# Tuning a minibinder against a PAAR repeat-containing protein

The target is a PAAR repeat-containing protein from Burkholderiaceae.

Target sequence: MATMLAIKGNRTTTGGQVLEGDENFSDENGALAKDGGLASCGRCGHPGPMLGTAQGWGLTGATAAVKDNDIVACQCPRGVNRVIARSEYYDG

Starting binder sequence: GKYRFKSKDKNVKNFRVIPISKNTKYIIFDYLHKGKIYNFFIEVKGDTAKVYAGIEGEPEIEPKKLTISAKELKKYLNNVEKLVEKIEQ

The two are predicted to dock like this:
């Protein structure tokens, strides 16, 4: 089964959201999140970069898109804050 | 920023520097030490670095915190064992 990819505005497991998407992969269905893009955290209140694992997407300034459940590296213990992908985009 | 951050430490993995603004950047990496993996998050703002270190697989333990200068951080990034020793004091 293919894995859903995150877009700007998707929520995270701590109540944060994806703050950035790639303008060059943006349409009426949303802007694709990319490895290194920021997401917020509802627990610690500090944003951190998403650690995207969907290789091969060739995004602007990044080599990977962000899969459902990829880590947001905020100030919380690593792995507490994760992206909840809801989009029309799939990897695999 | 006026500092370029990098690491030559062989036990440092997944090293990334993320520019946030002219004066602020984040540095993240994992550090392998004595069978543990430390997850580092560091906020560099001007000359000040706020270091947060957690242990992978232990989400109930709050990351330990340390504030140092950006100049000290640059030195510690090439010898992260010393940084771990300092944060655990």
């Amino acid at each position: 089964m293919a894995t859903m990819l995150a877009i700007k505005g998707n929520r995270t497991t701590t109540g944060g959201q994806v703050l950035e998407g790639d303008e060059n992969f943006s349409d009426e269905n949303g802007a694709l999140a990319k490895d290194g893009g920021l997401a917020s955290c509802g627990r610690c209140g500090h944003p951190g970069p998403m650690l995207g694992t969907a290789q091969g997407w060739g995004l602007t300034g990044a080599t990977a898109a962000v899969k459902d459940n990829d880590i947001v590296a905020c100030q919380c213990p690593r792995g507490v804050n994760r992206v909840i992908a809801r989009s029309e985009y799939y990897d695999g | 920023g006026k500092y370029r951050f990098k690491s030559k430490d062989k036990n440092v993995k997944n090293f990334r520097v993320i520019p946030i603004s002219k004066n602020t950047k984040y540095i993240i990496f994992d550090y392998l030490h004595k069978g543990k993996i430390y997850n580092f998050f560091i906020e560099v703002k001007g000359d000040t670095a706020k270091v947060y270190a957690g242990i992978e697989g232990e989400p109930e333990i709050e990351p330990k915190k340390l504030t140092i200068s950006a100049k000290e951080l640059k030195k510690y990034l090439n010898n992260v064992e010393k940084l771990v020793e300092k944060i655990e004091q």

All structures and mutation effects described here come from computation, with none measured by experiment.

## The binder's middle strands and nearby loop

What does Tyr26Leu + Phe41Ala do to the starting binder? The pair is predicted to diminish binding greatly. On binder strand 3, Phe41 rests against target Ala73, Cys74 and Gln75, while Tyr26 on strand 2 only grazes the target. The variant cannot be placed reliably. Removing two aromatic rings plausibly leaves too little packing surface, though their effects cannot be separated.

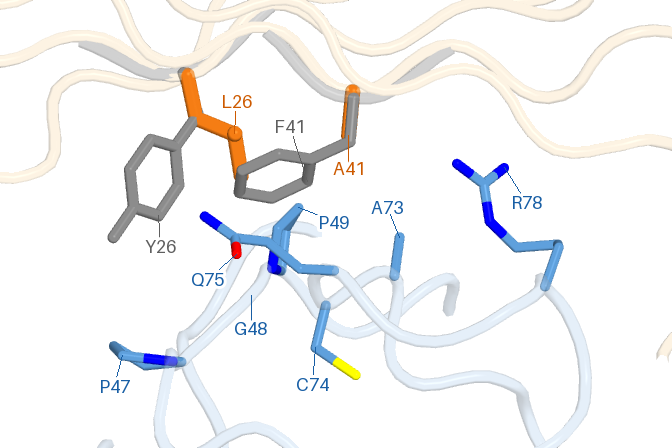
Phe41Ala + Tyr26Leu, overlaid on the earlier pose near target Pro49 and Ala73 to Gln75, with old side chains gray, new ones orange and target residues blue. These views use one predicted model apiece and draw its polar contacts as dashes; the text counts only contacts that most of the models share.

How does Asn39Tyr + Pro59Glu + Ile61Pro fare? It underperforms the starting design in silico. Binder Asn39, on strand 3, lies against target Arg78, and the binder's loop residues Pro59 and Ile61 brush target Pro77. No dependable bound structure emerges, so the cause remains open.

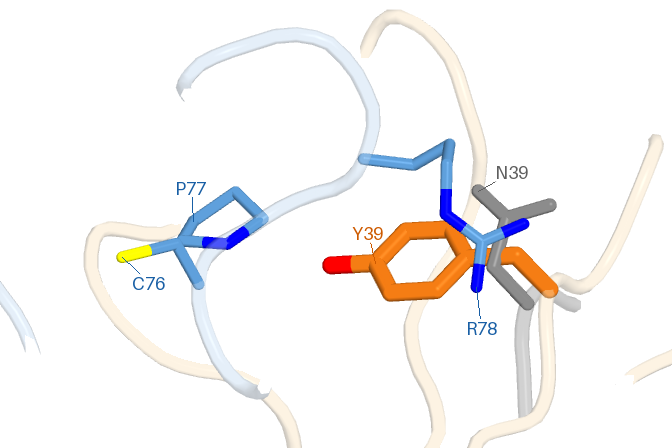
Asn39Tyr beside target Cys76, Pro77 and Arg78.

What about Asn39Asp + Phe41Tyr? Predicted affinity is far lower, and the starting design remains the current lead. An aspartate near target Arg78 looks attractive, and tyrosine adds just a hydroxyl to the ring on target Ala73 to Gln75, yet the binding mode becomes uncertain. Burying that hydroxyl may be costly, but either mutation could be responsible.

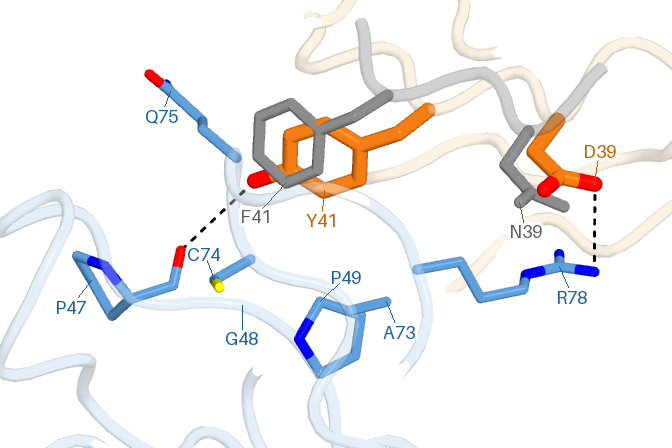
Asn39Asp + Phe41Tyr near target Ala73, Cys74, Gln75 and Arg78.

What does Pro59Ile do alone? It is predicted to boost binding and joins the current lead. The loop proline only skims target Pro77 and Val80, whereas isoleucine settles against Val80. A branched hydrophobic side chain probably reaches this nonpolar patch more easily.

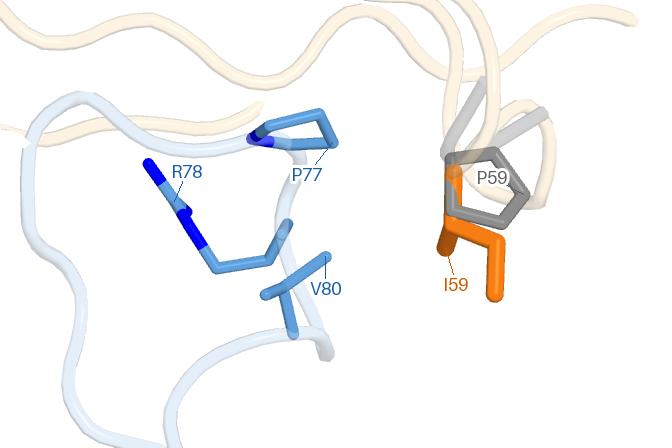
Pro59Ile beside target Pro77, Arg78 and Val80.

How does the complex respond to Arg16Tyr + Phe41Ala + Glu62Lys? This step is predicted to destabilize it severely. Binder Arg16 on strand 1 forms a salt bridge with target Asp35, and Glu62 in the loop forms another with target Arg43. The mutations remove one charge, reverse the other and strip the ring from target Cys74 and Gln75. Any of these could explain why no credible complex is found.

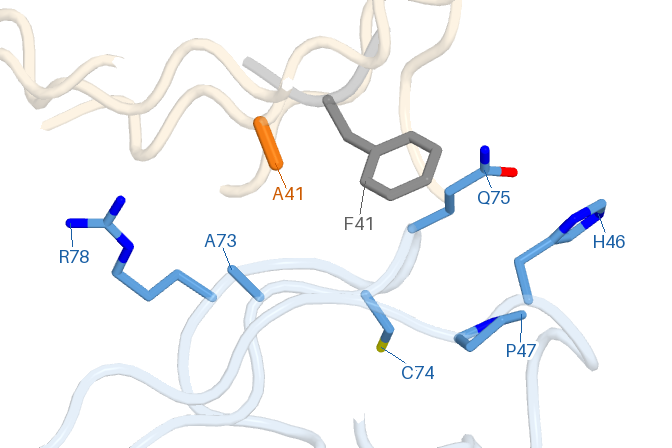
Phe41Ala near target His46, Ala73, Cys74 and Gln75.

## Across the face of the binder's sheet

What follows from Tyr52Thr + Lys71Glu? The variant outperforms the current lead in silico by a wide margin, and both mutations are kept. On binder strand 4, Tyr52 presses on target Gln75, which the smaller threonine only just reaches. Position 71, in the binder's helix, has no lasting target contact with either side chain.

Meanwhile, binder Tyr26 shifts from target Pro47 to Leu38, and target Arg78 loses its salt bridge to binder Asp30 and its hydrogen bond to the backbone of binder Phe40. Removing a bulky ring may let the sheet reseat, but the contacts do not readily explain so large a gain.

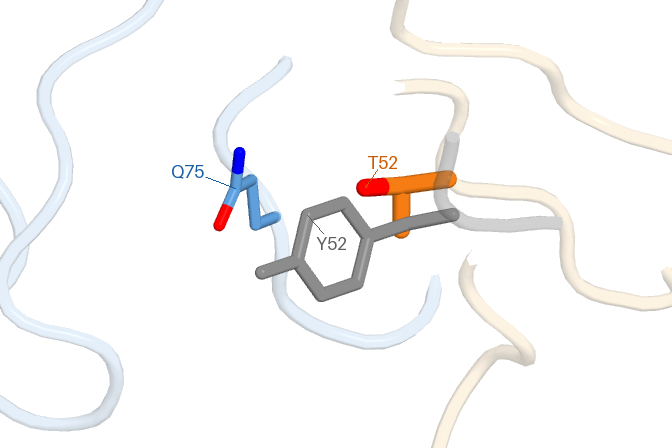
Tyr52Thr beside target Gln75.

Where does Ile28Val + Ile37Glu + Ile61Lys take the design? Predicted affinity is higher, so all three are carried forward. On binder strand 2, Ile28 sits against target Pro49, while Val28 meets target Leu51 and Ala73. Binder Tyr26 gains packing with target Gly48 and Pro49, and Asp30 regains its salt bridge. Binder position 37 still lacks a steady contact, and 61 still grazes target Pro77. The shorter valine may allow a closer fit, although it is not tested alone.

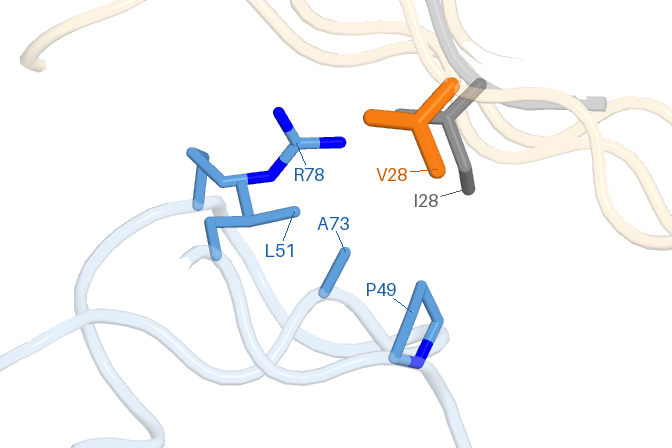
Ile28Val among target Pro49, Leu51 and Ala73.

Does Ile18Trp + Tyr26Gln make a difference? Predicted affinity is about the same, and the current lead stays. On binder strand 1, Trp18 keeps the isoleucine's contacts with target Gly36 and Pro49 and adds Leu51. Binder Gln26 trades the tyrosine's broad packing for a hydrogen bond to the backbone of target Pro47, and Val28 parts from target Ala73. Gains and losses may cancel.

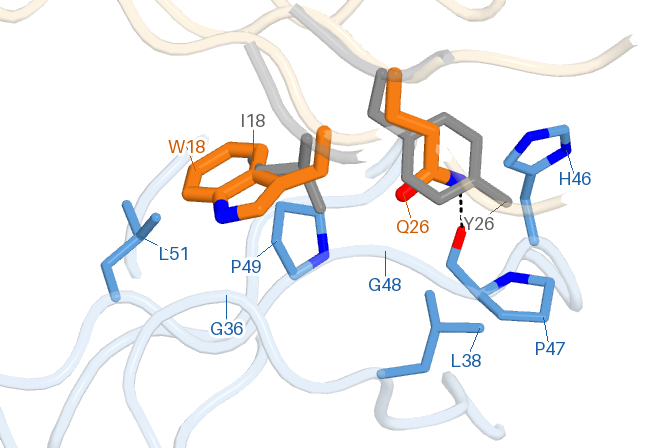
Ile18Trp + Tyr26Gln near target Gly36, Leu38, Pro47, Pro49 and Leu51.

And Ile18Tyr + Glu58Ile + Lys65His? It roughly matches the current lead in silico and is not adopted. Binder Tyr18 retains target Gly36 and Pro49, reaches Leu51 and hydrogen-bonds to Asp35. Binder position 58 still skims target Pro77, and His65 on strand 5 leans on target Gln75 as lysine does. The added hydrogen bond may merely replace one made with water.

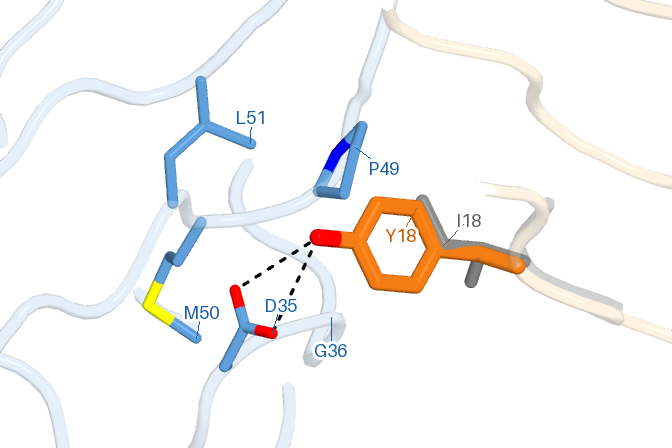
Ile18Tyr beside target Asp35, Gly36, Pro49 and Leu51.

## Around target His46, Gln75 and Arg78

What comes of Phe40Asp + Thr52Asn + Pro63Gln? The combination is predicted to diminish binding sharply. In the current lead, the Phe40 backbone again hydrogen-bonds to target Arg78, Thr52 lies against target Gln75, and Pro63 fits onto target Cys76 and Pro77. The variant has no trustworthy bound position. All three replacements are more polar and may pack less well.

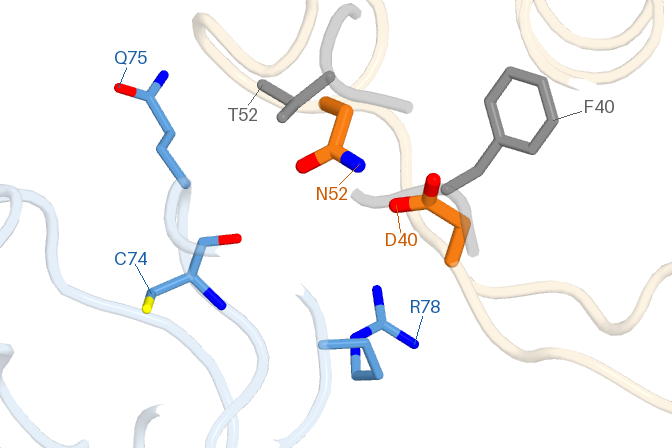
Phe40Asp + Thr52Asn, overlaid on the earlier pose near target Cys74, Gln75 and Arg78.

What is the effect of Glu43Ile? Predicted affinity is much lower. Glu43, on binder strand 3, hydrogen-bonds to target His46, whereas isoleucine can only rest against it. Other contacts rearrange: binder Ile20 and Tyr26 let go of target Leu38, binder Ile18 picks it up, and Tyr26 forms its own hydrogen bond to His46. This suggests that a polar partner at position 43 helps to seat the sheet, and that the substitute contacts do not compensate.

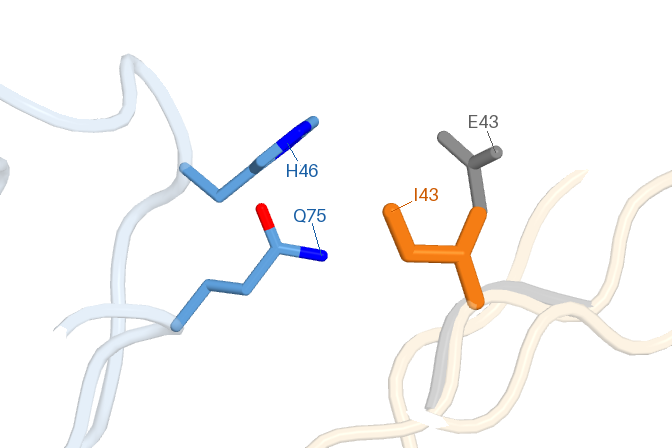
Glu43Ile near target His46 and Gln75, with the earlier binder overlaid on the new pose.

How does Asp30Pro play out? It is predicted to destabilize the complex greatly. Asp30 on binder strand 2 pairs with target Arg78, and the proline variant yields no convincing complex. The Tyr52Thr + Lys71Glu step does well despite losing this salt bridge, so charge is probably not the whole story. Proline lacks a backbone amide hydrogen and may disrupt the strand itself.

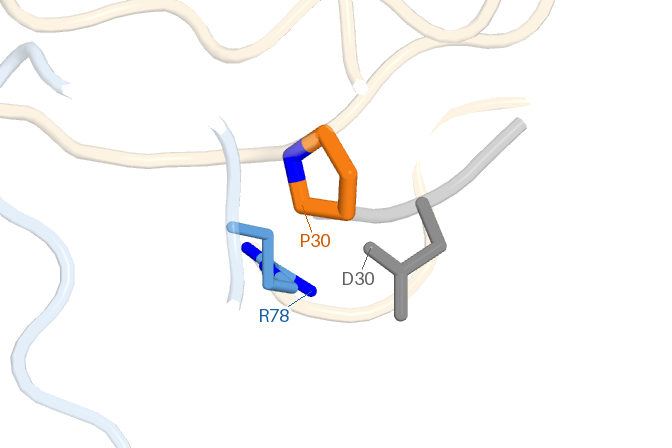
Asp30Pro beside target Arg78.

## Along target Cys76 to Val80

What happens with Arg4Lys + Asn39Trp + Ile59Glu? The variant underperforms in silico. Binder Trp39 extends the asparagine's contact with target Arg78 across Gln75 to Pro77, and Glu59 meets target Pro77 as well as Val80. Binder position 4 has no regular target contact in either form. However, binder Tyr26 and Phe41 both lose target Gly48, and Tyr26 also loses Pro49. Tryptophan may tilt the sheet, or glutamate may be poorly suited to a nonpolar patch.

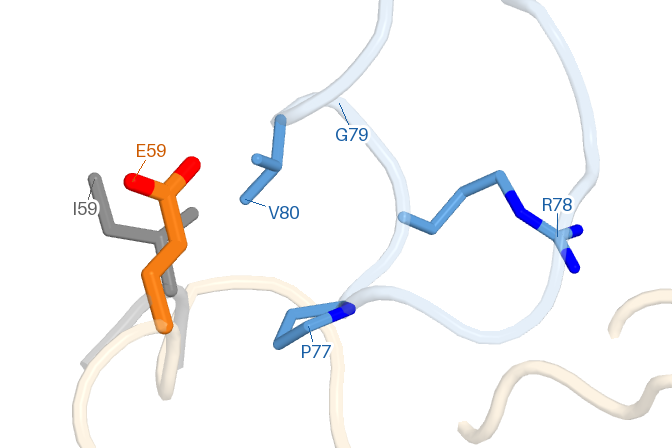
Ile59Glu beside target Pro77, Arg78 and Val80.

How does Asn39Glu + Phe40Trp + Pro63Glu compare with the current lead? Its predicted affinity is far lower. The step alters two binder neighbors of target Arg78 and puts a charge where proline covers target Cys76 and Pro77. Without a reliable model of the bound variant, the loss cannot be assigned to one mutation.

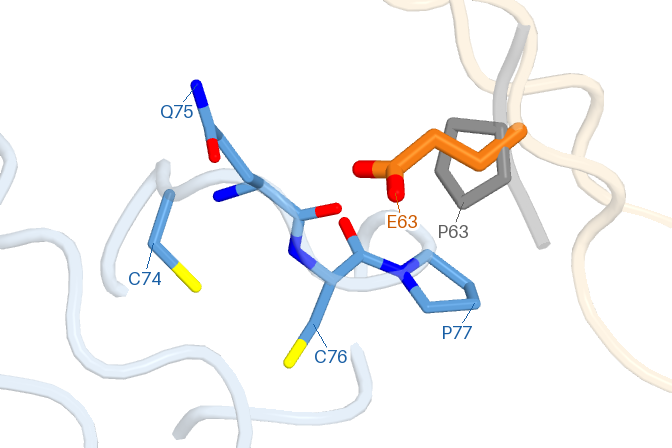
Pro63Glu, overlaid on the earlier pose near target Gln75, Cys76 and Pro77.

What does Pro63Ser change? It is predicted to diminish binding. The binder's proline nestles against target Cys76 and Pro77, while serine makes only glancing contact there. Binder Lys65 also loses target Gln75, and Tyr26 loses target Pro49. Proline likely supplies both a nonpolar surface and the rigidity to hold this loop in place.

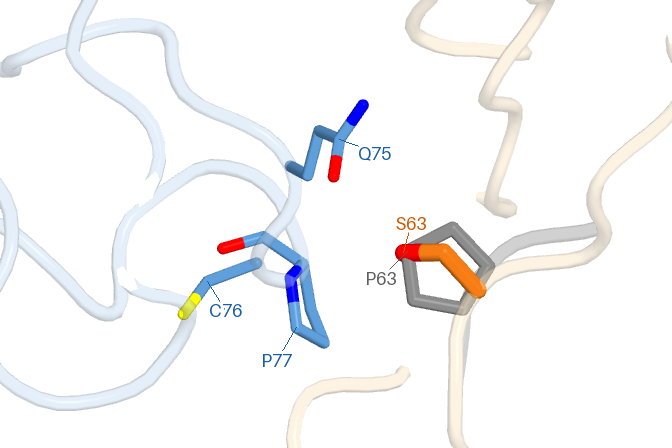
Pro63Ser beside target Gln75, Cys76 and Pro77.

And Phe40Trp by itself? It underperforms heavily in silico. The hydrogen bond from the binder backbone to target Arg78 survives, but binder Tyr26 loses target Gly48 and Pro49, and Phe41 loses Gly48. Adjacent strand residues usually point to opposite faces of a sheet, so the larger ring may disturb the binder's own packing and shift the interface indirectly.

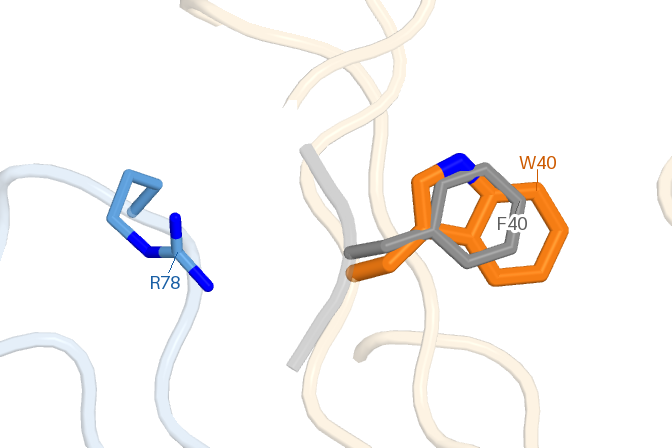
Phe40Trp near target Arg78.

What results from Ile20Met + Ile59Val? Predicted binding is essentially unchanged, so the current lead is retained. On binder strand 1, methionine covers target Leu38 as isoleucine does, and Val59 keeps the contact with target Val80. Both sites appear to accept another aliphatic side chain. Binder Tyr26 and Glu43 lose their contacts with target His46, which suggests that the missing hydrogen bond alone does not explain Glu43Ile.

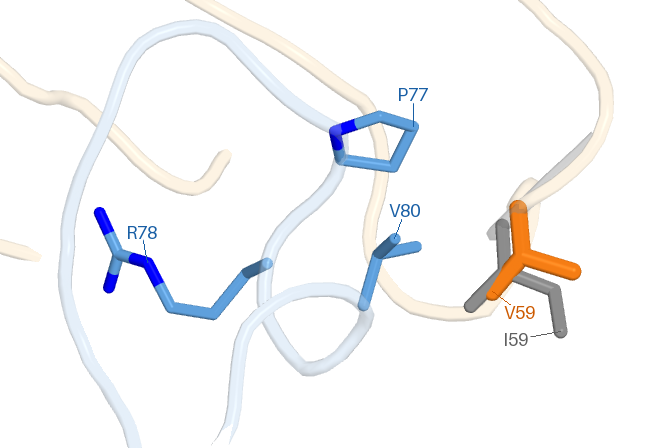
Ile59Val beside target Pro77, Arg78 and Val80.

How does Phe40Asp + Phe41Met + Pro63Phe turn out? It is predicted to destabilize the complex strongly. Binder Phe41 now spans target His46, Gly48, Pro49 and Ala73 to Gln75, a surface that flexible methionine may cover less well. The other mutations put a charge in the strand beside target Arg78 and a bulky ring by target Pro77. The variant cannot be positioned with confidence, leaving each contribution unknown.

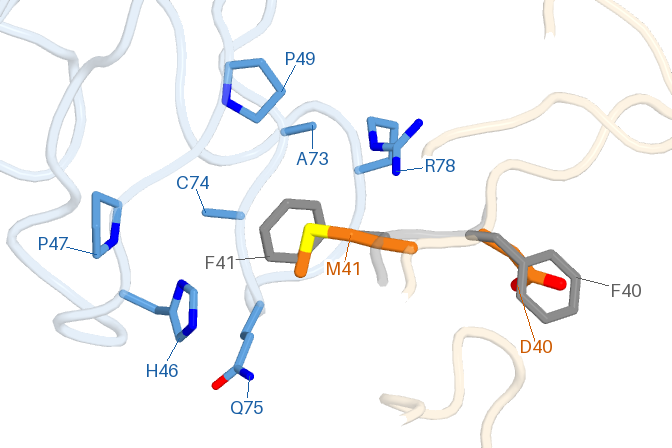
Phe40Asp + Phe41Met, overlaid on the earlier pose near target His46, Pro49, Ala73 to Gln75 and Arg78.

## The whole interface

Which design comes out best? The one carrying Ile28Val + Ile37Glu + Tyr52Thr + Pro59Ile + Ile61Lys + Lys71Glu, which far outperforms the start in silico and has a confidently modelled interface.

Its sequence: GKYRFKSKDKNVKNFRVIPISKNTKYIVFDYLHKGKEYNFFIEVKGDTAKVTAGIEGEIEKEPKKLTISAEELKKYLNNVEKLVEKIEQ

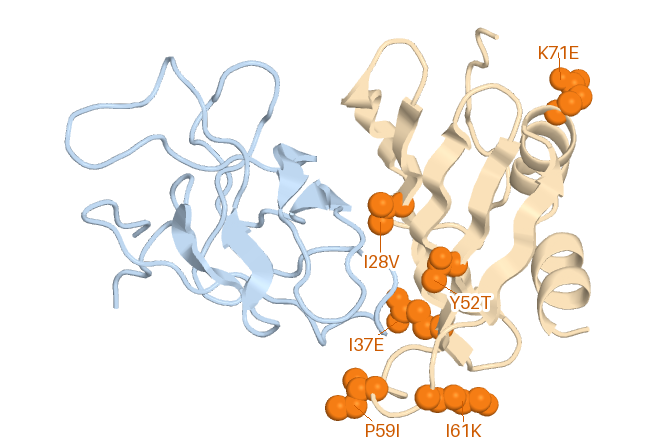
The final complex, with the target pale blue, the binder pale orange and the side chains that differ from the start as orange spheres.

What does this target want from a binder? The predictions favor a sheet with a well-fitted, largely nonpolar center: Phe41 between target Pro49 and Gln75, a compact Val28 against target Leu51 and Ala73, and hydrophobic side chains at 18 and 20 over target Gly36, Pro49 and Leu38. Binder Tyr26 broadens this patch, though glutamine is tolerated alongside Trp18. Threonine is favored over tyrosine at 52, at least together with Glu71. In the binder's loop, isoleucine or valine at 59 suits target Val80, and Pro63 suits target Cys76 and Pro77.

Around that center, the favored design matches binder Arg16 with target Asp35, and binder Asp30, Glu43 and Glu62 with target Arg78, His46 and Arg43, respectively.

The predictions argue most directly against proline at binder position 30, tryptophan in place of Phe40, isoleucine at 43 and serine at 63. Replacing Asn39 or Phe41, or placing glutamate at 59, is also disfavored, though only tested in combinations. Larger rings at 18 and 39 add contacts without raising predicted affinity in the variants that carry them, so overall fit appears to matter more than added bulk.